Engineer: The target is ThiS, a thiamine biosynthesis protein from Bacillales. Its site spans several strands, adjoining loops and a glycine-rich C-terminal tail.

Target sequence: MQVLINGVTMTIPIDTNTVVQLLEHLKLNKELAIVEVNQVILQPEERDNTPIKEQDKIEIVQFVGGG

Starting antibody Fv: VH: QVQLVQSGAEVKKPGSSVKVSCKASGGTSKHFYVSWVRQAPGQGLEYLGYIVPIFDQARYNQKFKGRVTITADKSTSTAYMELSSLRSEDTAVYYCARTDFDSITGSVSDYWGQGTMVTVSS VL: DVVMTQSPLSLPVTLGQPASISCRSSQSLDDEPKPSILYWFQQRPGQSPRRLIYKISIRDSGVPDRFSGSGSGTDFTLKISRVEAEDVGVYYCMQNNIESGTFGQGTKLEIK

Predicted starting complex, target first:
């Protein structure tokens, strides 16, 4: 399955069905990420149930350094 | 490479406000956040908060809740930190710091402004 | 409020020798559900701070591999395997749980 992440097309496993699973696949901490799917910014509690589809446009910012 | 240039030094009276700017140049990524940190003369570092400009989301250190406001103007690539109800203990050098994150490669880049001295005195 | 306590506060080191800086938190940084990220910063004399390490042990881009971080729970360590003249400065640990970040008081590294 192909999705657009931060402006780059990525092939992700076909069983990556939710935003939380995508973050796990990318090895990102879901607690420290802000995610927008198709121009809708997700609340942290929405990510477990937000599906990912072929050609979705996803923007991710994660706090992995600094304050 | 990203360069961060901060606004010039300021002298303020107690009870007033200060707004420090942090202008970025040279970057093409929009997937970054800007943090604000201060350092009183001869003292250690103190965290104020951050903003993620593309999402217009800011969070603040609870110590400063109600006195600090962090904003960004994407059209000018400039972040701002405003501190209100100034006290003498707010005298410090204020730094902006930017972290660029690439979720594809895992690369993390750290950039710092030169600092802005804010002096609060009668 | 998570208090970060560094030791030593002053660290004179001979060039080429190792250095070790300890950072202890007032509560465990491993506690779920609210993660706390442990950082190390360097501030050379007269310069802005620079992040060295995030997530306990991951070096920032451009940071030499002589710097390493370790630890868990409440005890964390920054090590410099062979101190160089450019390593002079003040080192800070920091934790951040997104809502509130706190720095240690700093460790001044000097060449003796």
């Amino acid at each position: 399955m192909q999705v657009l992440i931060n402006g780059v097309t990525m092939t992700i496993p076909i069983d990556t069905n939710t935003v939380v699973q995508l973050l796990e696949h990318l090895k990102l901490n879901k607690e420290l990420a802000i995610v927008e799917v198709n121009q809708v910014i997700l609340q942290p509690e929405e990510r477990d149930n937000t599906p990912i589809k072929e050609q979705d446009k996803i923007e991710i910012v994660q706090f992995v350094g600094g304050g | 490479q990203v360069q961060l240039v901060q606004s010039g030094a300021e002298v303020k009276k107690p009870g007033s406000s200060v707004k420090v700017s942090c202008k970025a140049s040279g970057g093409t990524s929009k997937h970054f956040y800007v943090s604000w940190v201060r350092q009183a003369p001869g003292q250690g570092l103190e965290y104020l908060g951050y903003i993620v400009p593309i999402f217009d989301q800011a969070r603040y250190n609870q110590k400063f809740k109600g006195r600090v406001t962090i904003t960004a103007d994407k059209s000018t690539s400039t972040a701002y930190m405003e501190l209100s109800s100034l006290r003498s203990e707010d005298t410090a050098v204020y730094y902006c710091a930017r972290t660029d994150f690439d979720s594809i490669t895992g690369s993390v880049s750290d950039y710092w402004g030169q600092g802005t001295m804010v002096t609060v005195s009668s | 409020d998570v208090v970060m306590t560094q030791s030593p506060l002053s660290l004179p080191v001979t060039l080429g020798q190792p250095a070790s800086i300890s950072c202890r938190s007032s509560q465990s940084l491993d506690d779920e559900p609210k993660p706390s990220i442990l950082y190390w910063f360097q501030q050379r004399p007269g310069q802005s701070p620079r992040r060295l390490i995030y997530k306990i042990s991951i070096r920032d881009s451009g940071v030499p591999d002589r710097f390493s971080g370790s630890g868990s729970g409440t005890d964390f360590t920054l090590k410099i395997s062979r101190v160089e003249a450019e390593d002079v400065g003040v080192y800070y640990c920091m934790q951040n749980n997104i809502e509130s970040g706190t720095f240690g008081q700093g460790t001044k590294l000097e060449i003796k």

Analyst: All structures and binding outcomes here are predictions, and none of these antibodies has been made or assayed. HC and LC mark the binder's heavy and light chains, each numbered sequentially, while residues without a chain label belong to ThiS. Each candidate builds on the incumbent, the best design so far.

Engineer: Would HC H31S in CDR-H1 with HC S103H in CDR-H3 bind better or worse than the start?

Analyst: Worse, by prediction. HC H31 hydrogen-bonds to target N6 and E59 and rests against V61, while HC S103 also bonds to N6. The candidate has no reliable pose, so the loss of those bonds is only an inference.

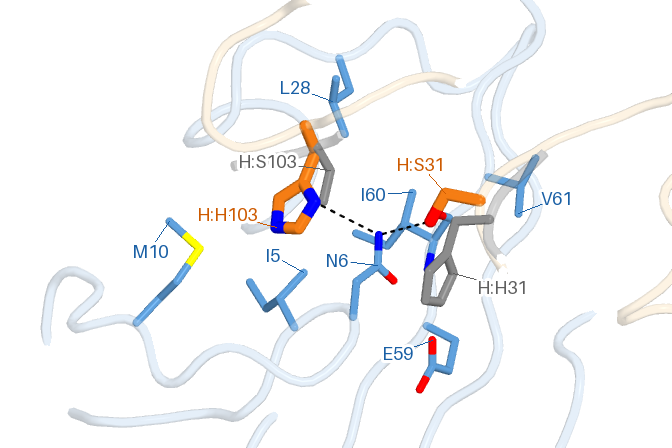
HC H31S and HC S103H near target N6 and E59, with old side chains gray, new ones orange and target residues blue. The close-ups each come from a single predicted structure, whose polar contacts are dashed; the discussion ignores those that don't recur across predictions.

Engineer: Is binding enhanced by HC Q57V in CDR-H2?

Analyst: No, predicted binding is essentially unaltered, so the start stays. Either side chain lies against target I34, suggesting that the amide adds little.

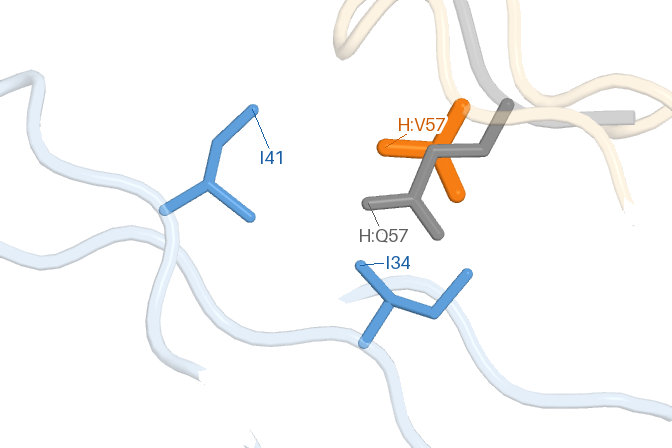
HC Q57V beside target I34 and I41.

Engineer: Which direction does affinity move with HC H31L plus HC T99Y in CDR-H3?

Analyst: Downward, as modelled, with an uncertain pose. Leucine cannot make histidine's hydrogen bonds, and tyrosine may crowd the tail where HC T99 grazes target G65. Either could be responsible.

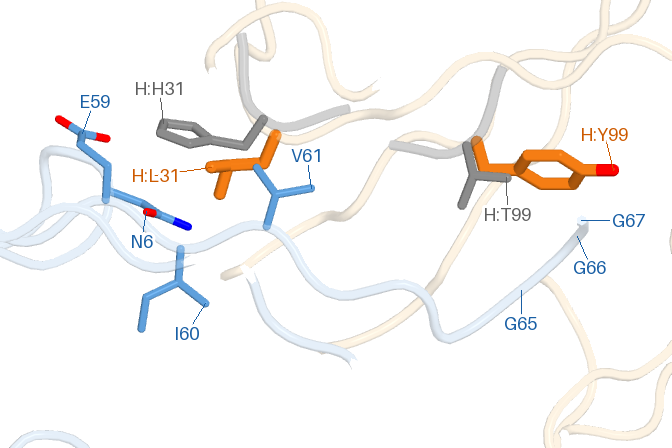
HC H31L and HC T99Y overlaid on the incumbent's pose, near target N6, E59 and G65.

Engineer: Any binding benefit from HC S35R in CDR-H1 with the framework mutation LC Y54L?

Analyst: None. The pair is a large predicted liability. In the incumbent, HC S35 just reaches target G67 and LC Y54 lies against V64. Arginine may be too bulky beside the tail, but there is no dependable pose to confirm it.

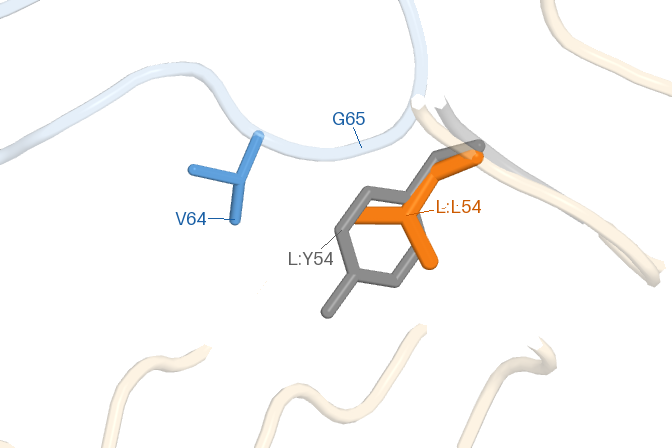
LC Y54L overlaid on the incumbent's pose, beside target V64 and G65.

Engineer: Would HC F101T in CDR-H3 with LC P33K in CDR-L1 bind better or worse?

Analyst: Better, by prediction, and both carry forward. HC F101 contacts target L28, Q62 and V64; threonine keeps only Q62 but hydrogen-bonds to its backbone. LC K33 settles against E31, which proline only brushes, and bonds through its own backbone to N29. These gains may outweigh the bonds lost from HC Y33 to G65 and HC S103 to N6, though neither mutation can be credited alone.

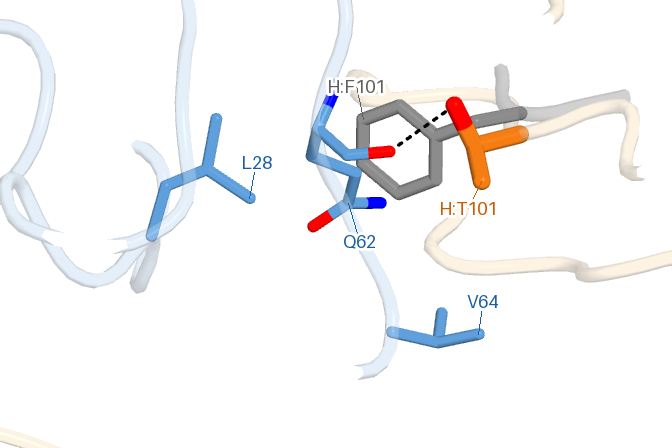
HC F101T with target L28, Q62 and V64.

Engineer: Does HC S103V enhance binding?

Analyst: Yes, computed binding is enhanced, making this the incumbent. Serine contacts target I60, whereas valine reaches both I60 and L28. A small hydrophobic branch probably suits these aliphatic neighbours better than a hydroxyl does.

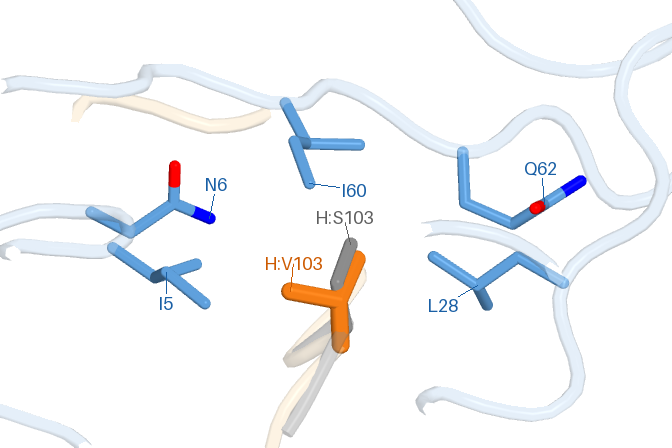
HC S103V with target L28 and I60.

Engineer: Where does affinity go with HC F55N in CDR-H2 and LC K33D?

Analyst: Sharply downward in the prediction. HC F55 covers target I34, E36, I41, E59 and V61, and asparagine retains only the isoleucines. LC D33 loses the N29 bond and brings negative charge near E31. Lost packing and repulsion may both contribute.

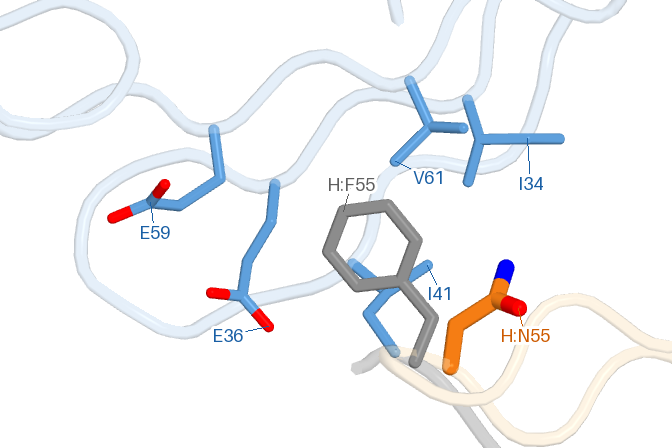
HC F55N with target I34, E36, I41, E59 and V61.

Engineer: Any benefit from HC F55R with LC P35S in CDR-L1?

Analyst: None; a severe penalty is predicted, and the pose is unresolved. I suspect arginine replaces the ring poorly on a largely hydrophobic patch, though serine may also forfeit the contacts of LC P35 with target N29 and L32.

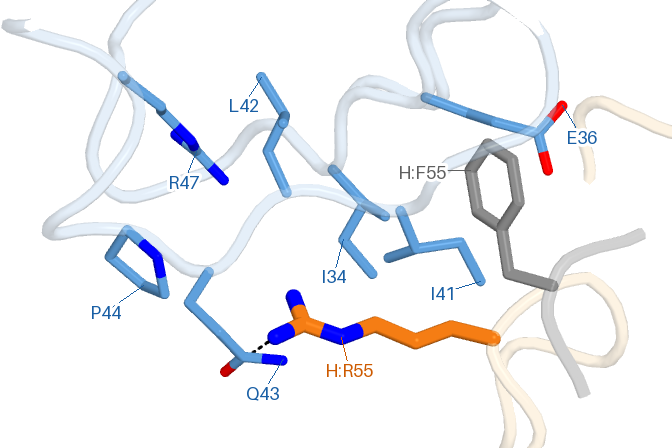
HC F55R near target I34, E36 and I41.

Engineer: Would HC F32Y and HC Y33F, both in CDR-H1, bind better or worse?

Analyst: Worse, as modelled. Either ring at HC 32 merely skims target V61. HC F33 still meets F63 but lacks the hydroxyl for bonding to the V64 backbone, a plausible cost. HC T101 also loses its packing against Q62.

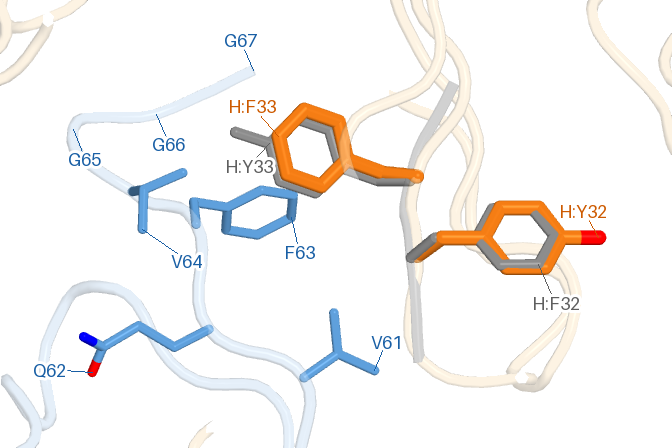
HC F32Y and HC Y33F with target V61, F63 and V64.

Engineer: Is binding enhanced by HC Y50R in CDR-H2 with LC Y54N?

Analyst: No, it is predicted to be about the same, and neither is kept. Arginine retains target F63 and G67, trading contact with G66 for a bond to the G67 backbone. LC N54 still touches V64, so neither ring seems indispensable.

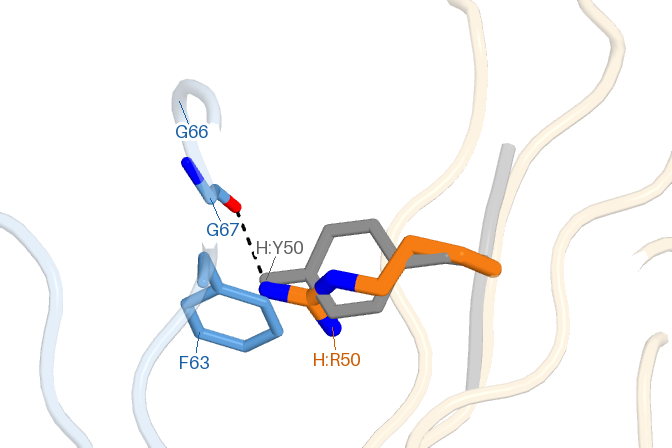
HC Y50R with target F63, G66 and G67.

Engineer: Which way does affinity move with LC P35F and LC I37E in CDR-L1?

Analyst: Computed affinity moves downward. Phenylalanine leaves target L32 for K27 and L28, while glutamate gives up G65 and bonds to N29. HC T101 loses its hold on Q62, so the new contacts may come at the expense of the fit elsewhere.

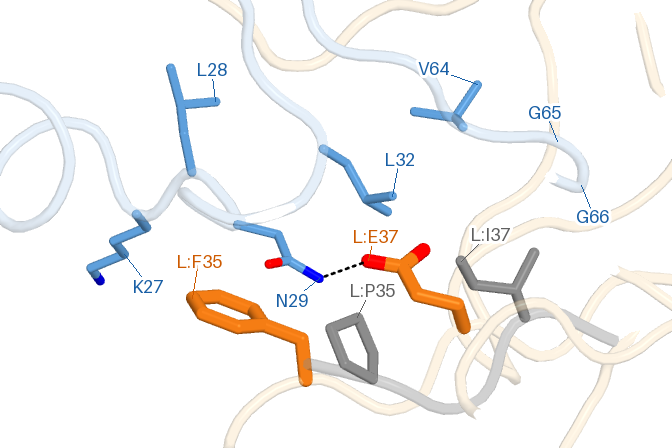
LC P35F and LC I37E with target K27, L28, N29 and L32.

Engineer: Any benefit from LC K33T?

Analyst: No predicted benefit and no harm, so lysine stays. Threonine loses target E31 but keeps the backbone bond to N29, suggesting that the positive charge matters little.

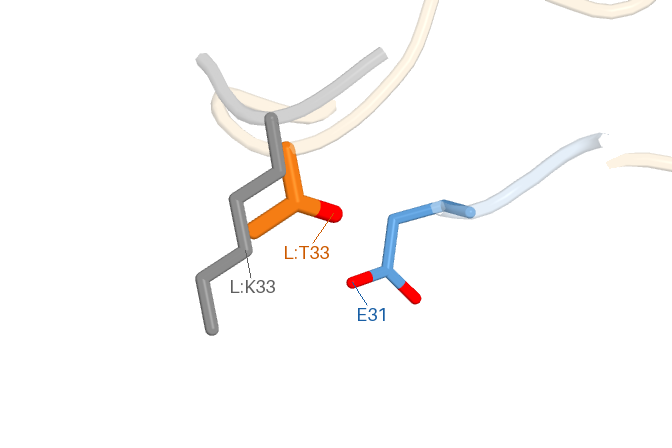
LC K33T beside target E31.

Engineer: Would HC F55M with LC K55W in CDR-L2 bind better or worse?

Analyst: Worse, by prediction. Methionine gains target V35 but loses E36 and V61. Tryptophan keeps lysine's contact with V64, bonds to its backbone and adds L32 and Q62. Losing the HC ring may outweigh those gains, but the contacts don't settle it.

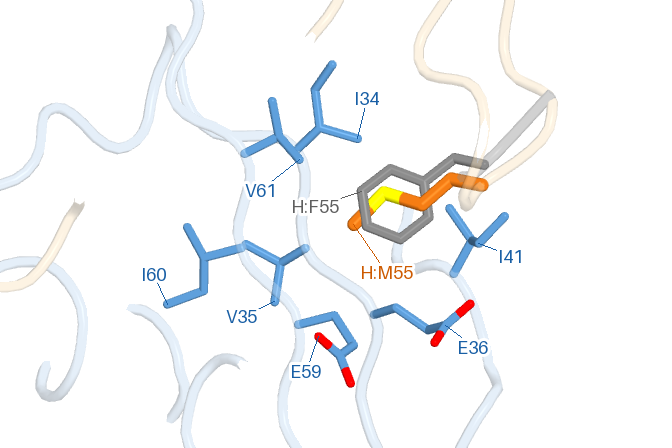
HC F55M with target I34, V35, E36 and V61.

Engineer: Is binding enhanced by LC K55H with LC N96E in CDR-L3?

Analyst: Yes, modelled binding is enhanced, and both join the incumbent. Histidine stays against target V64 and adds a bond to its backbone. Where asparagine only contacts G66, glutamate also reaches G65 and bonds to the G66 backbone. The pair probably helps because a glycine-rich tail offers mainly backbone to grip.

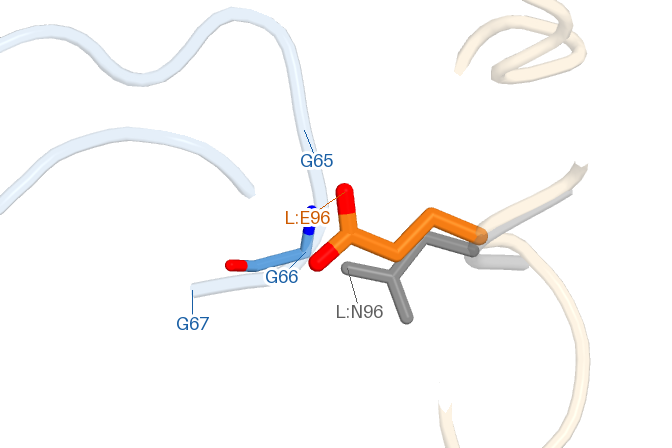
LC N96E with target G65, G66 and G67.

Engineer: Which direction does affinity take with LC P35V and LC Y39R, both in CDR-L1?

Analyst: Downward, as predicted. Valine keeps target L32 and adds E31. Arginine keeps V64 but loses tyrosine's bond to the G65 backbone, which may loosen the tail.

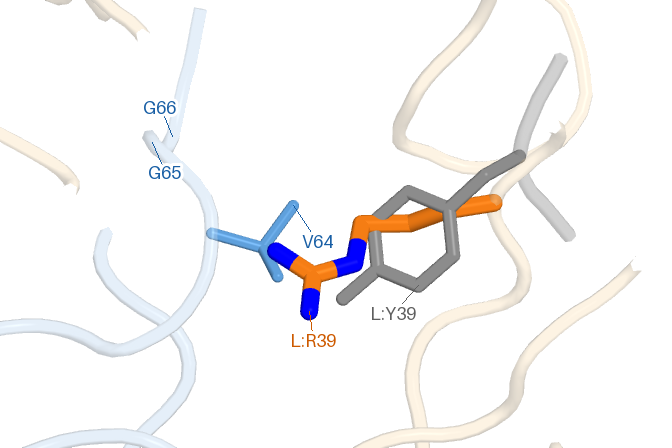
LC Y39R with target V64, G65 and G66.

Engineer: Any benefit from HC Y33D with LC P35S?

Analyst: None. It's a major predicted liability, which the contacts don't fully explain. Aspartate keeps target F63 and the V64 backbone bond, serine swaps L32 for a bond to E31, and HC V52 loses F63. Burying a charge beside F63 might be costly.

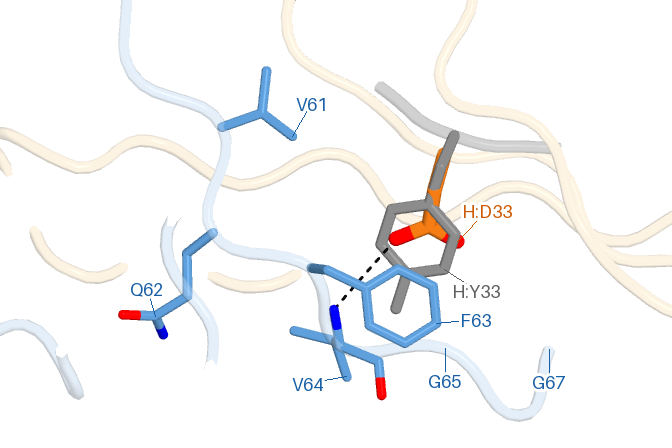
HC Y33D near target F63 and V64.

Engineer: Would HC V103K with LC Y39P bind better or worse?

Analyst: Far worse, as computed. Lysine abandons target L28 and I60 without finding a stable partner, and neighbouring HC I104 loses V8. Proline touches G65 but loses the bond to it and the V64 contact. Both regions probably suffer.

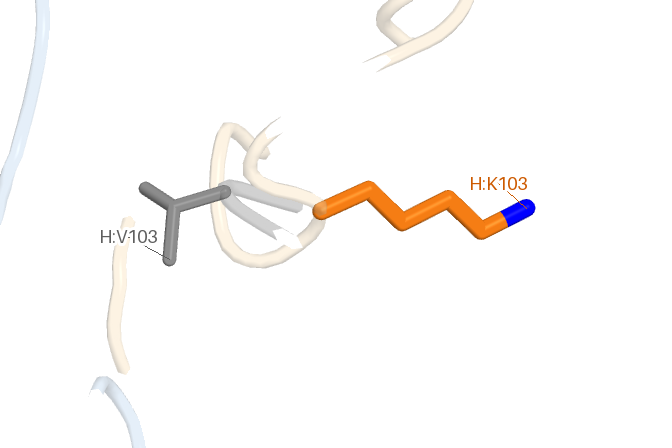
HC V103K, with the incumbent overlaid on the candidate's pose.

Engineer: Does LC Y39R alone enhance binding?

Analyst: No, predicted binding is diminished. Arginine leaves target V64 and touches G65 without bonding, while LC H55 loses its V64 bond. This mutation could therefore account for the earlier decline alongside LC P35V.

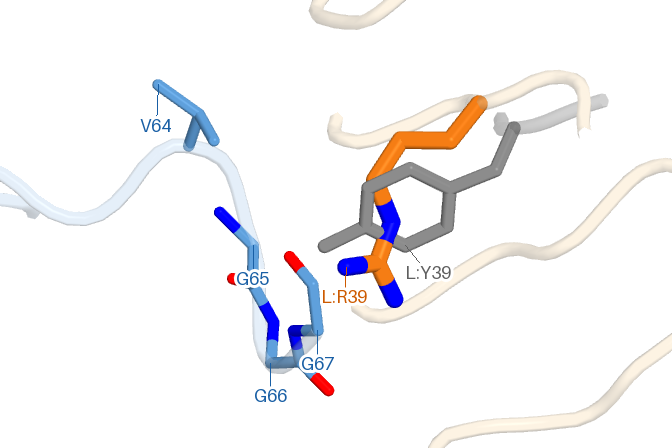
LC Y39R beside target V64 through G67.

Engineer: Which design is best overall?

Analyst: The one carrying HC F101T, HC S103V, LC P33K, LC K55H and LC N96E. It is predicted to bind far better than the start, with a confidently modelled interface.

Its sequence: VH: QVQLVQSGAEVKKPGSSVKVSCKASGGTSKHFYVSWVRQAPGQGLEYLGYIVPIFDQARYNQKFKGRVTITADKSTSTAYMELSSLRSEDTAVYYCARTDTDVITGSVSDYWGQGTMVTVSS VL: DVVMTQSPLSLPVTLGQPASISCRSSQSLDDEKKPSILYWFQQRPGQSPRRLIYHISIRDSGVPDRFSGSGSGTDFTLKISRVEAEDVGVYYCMQENIESGTFGQGTKLEIK

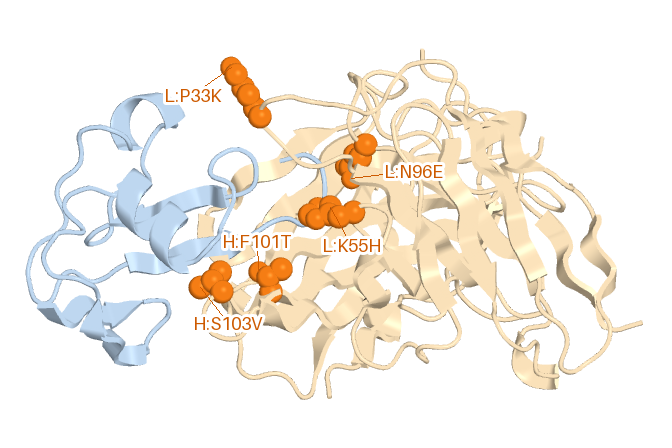
The final complex, with ThiS pale blue, the binder pale orange and side chains changed from the start as orange spheres.

Engineer: What does this target want from a binder?

Analyst: On the body of ThiS, the predictions favor hydrophobic packing: aromatic HC F55 over target I34, I41 and V61, compact HC V103 against L28 and I60, and HC I104 on V8 and M10. Hydrogen bonds accompany it, from HC H31 to N6 and E59, HC T101 to the Q62 backbone, and the LC 33 backbone to N29.

Along the tail, they favor side chains that both pack and bond to backbone: HC Y33, LC Y39, LC H55 and LC E96, spanning target F63 to G66.

They disfavor arginine at LC 39. On the weaker evidence of paired mutations, they also disfavor replacing HC H31, HC Y33, HC F55 or LC P35, and putting long charged side chains at HC 35 or HC 103.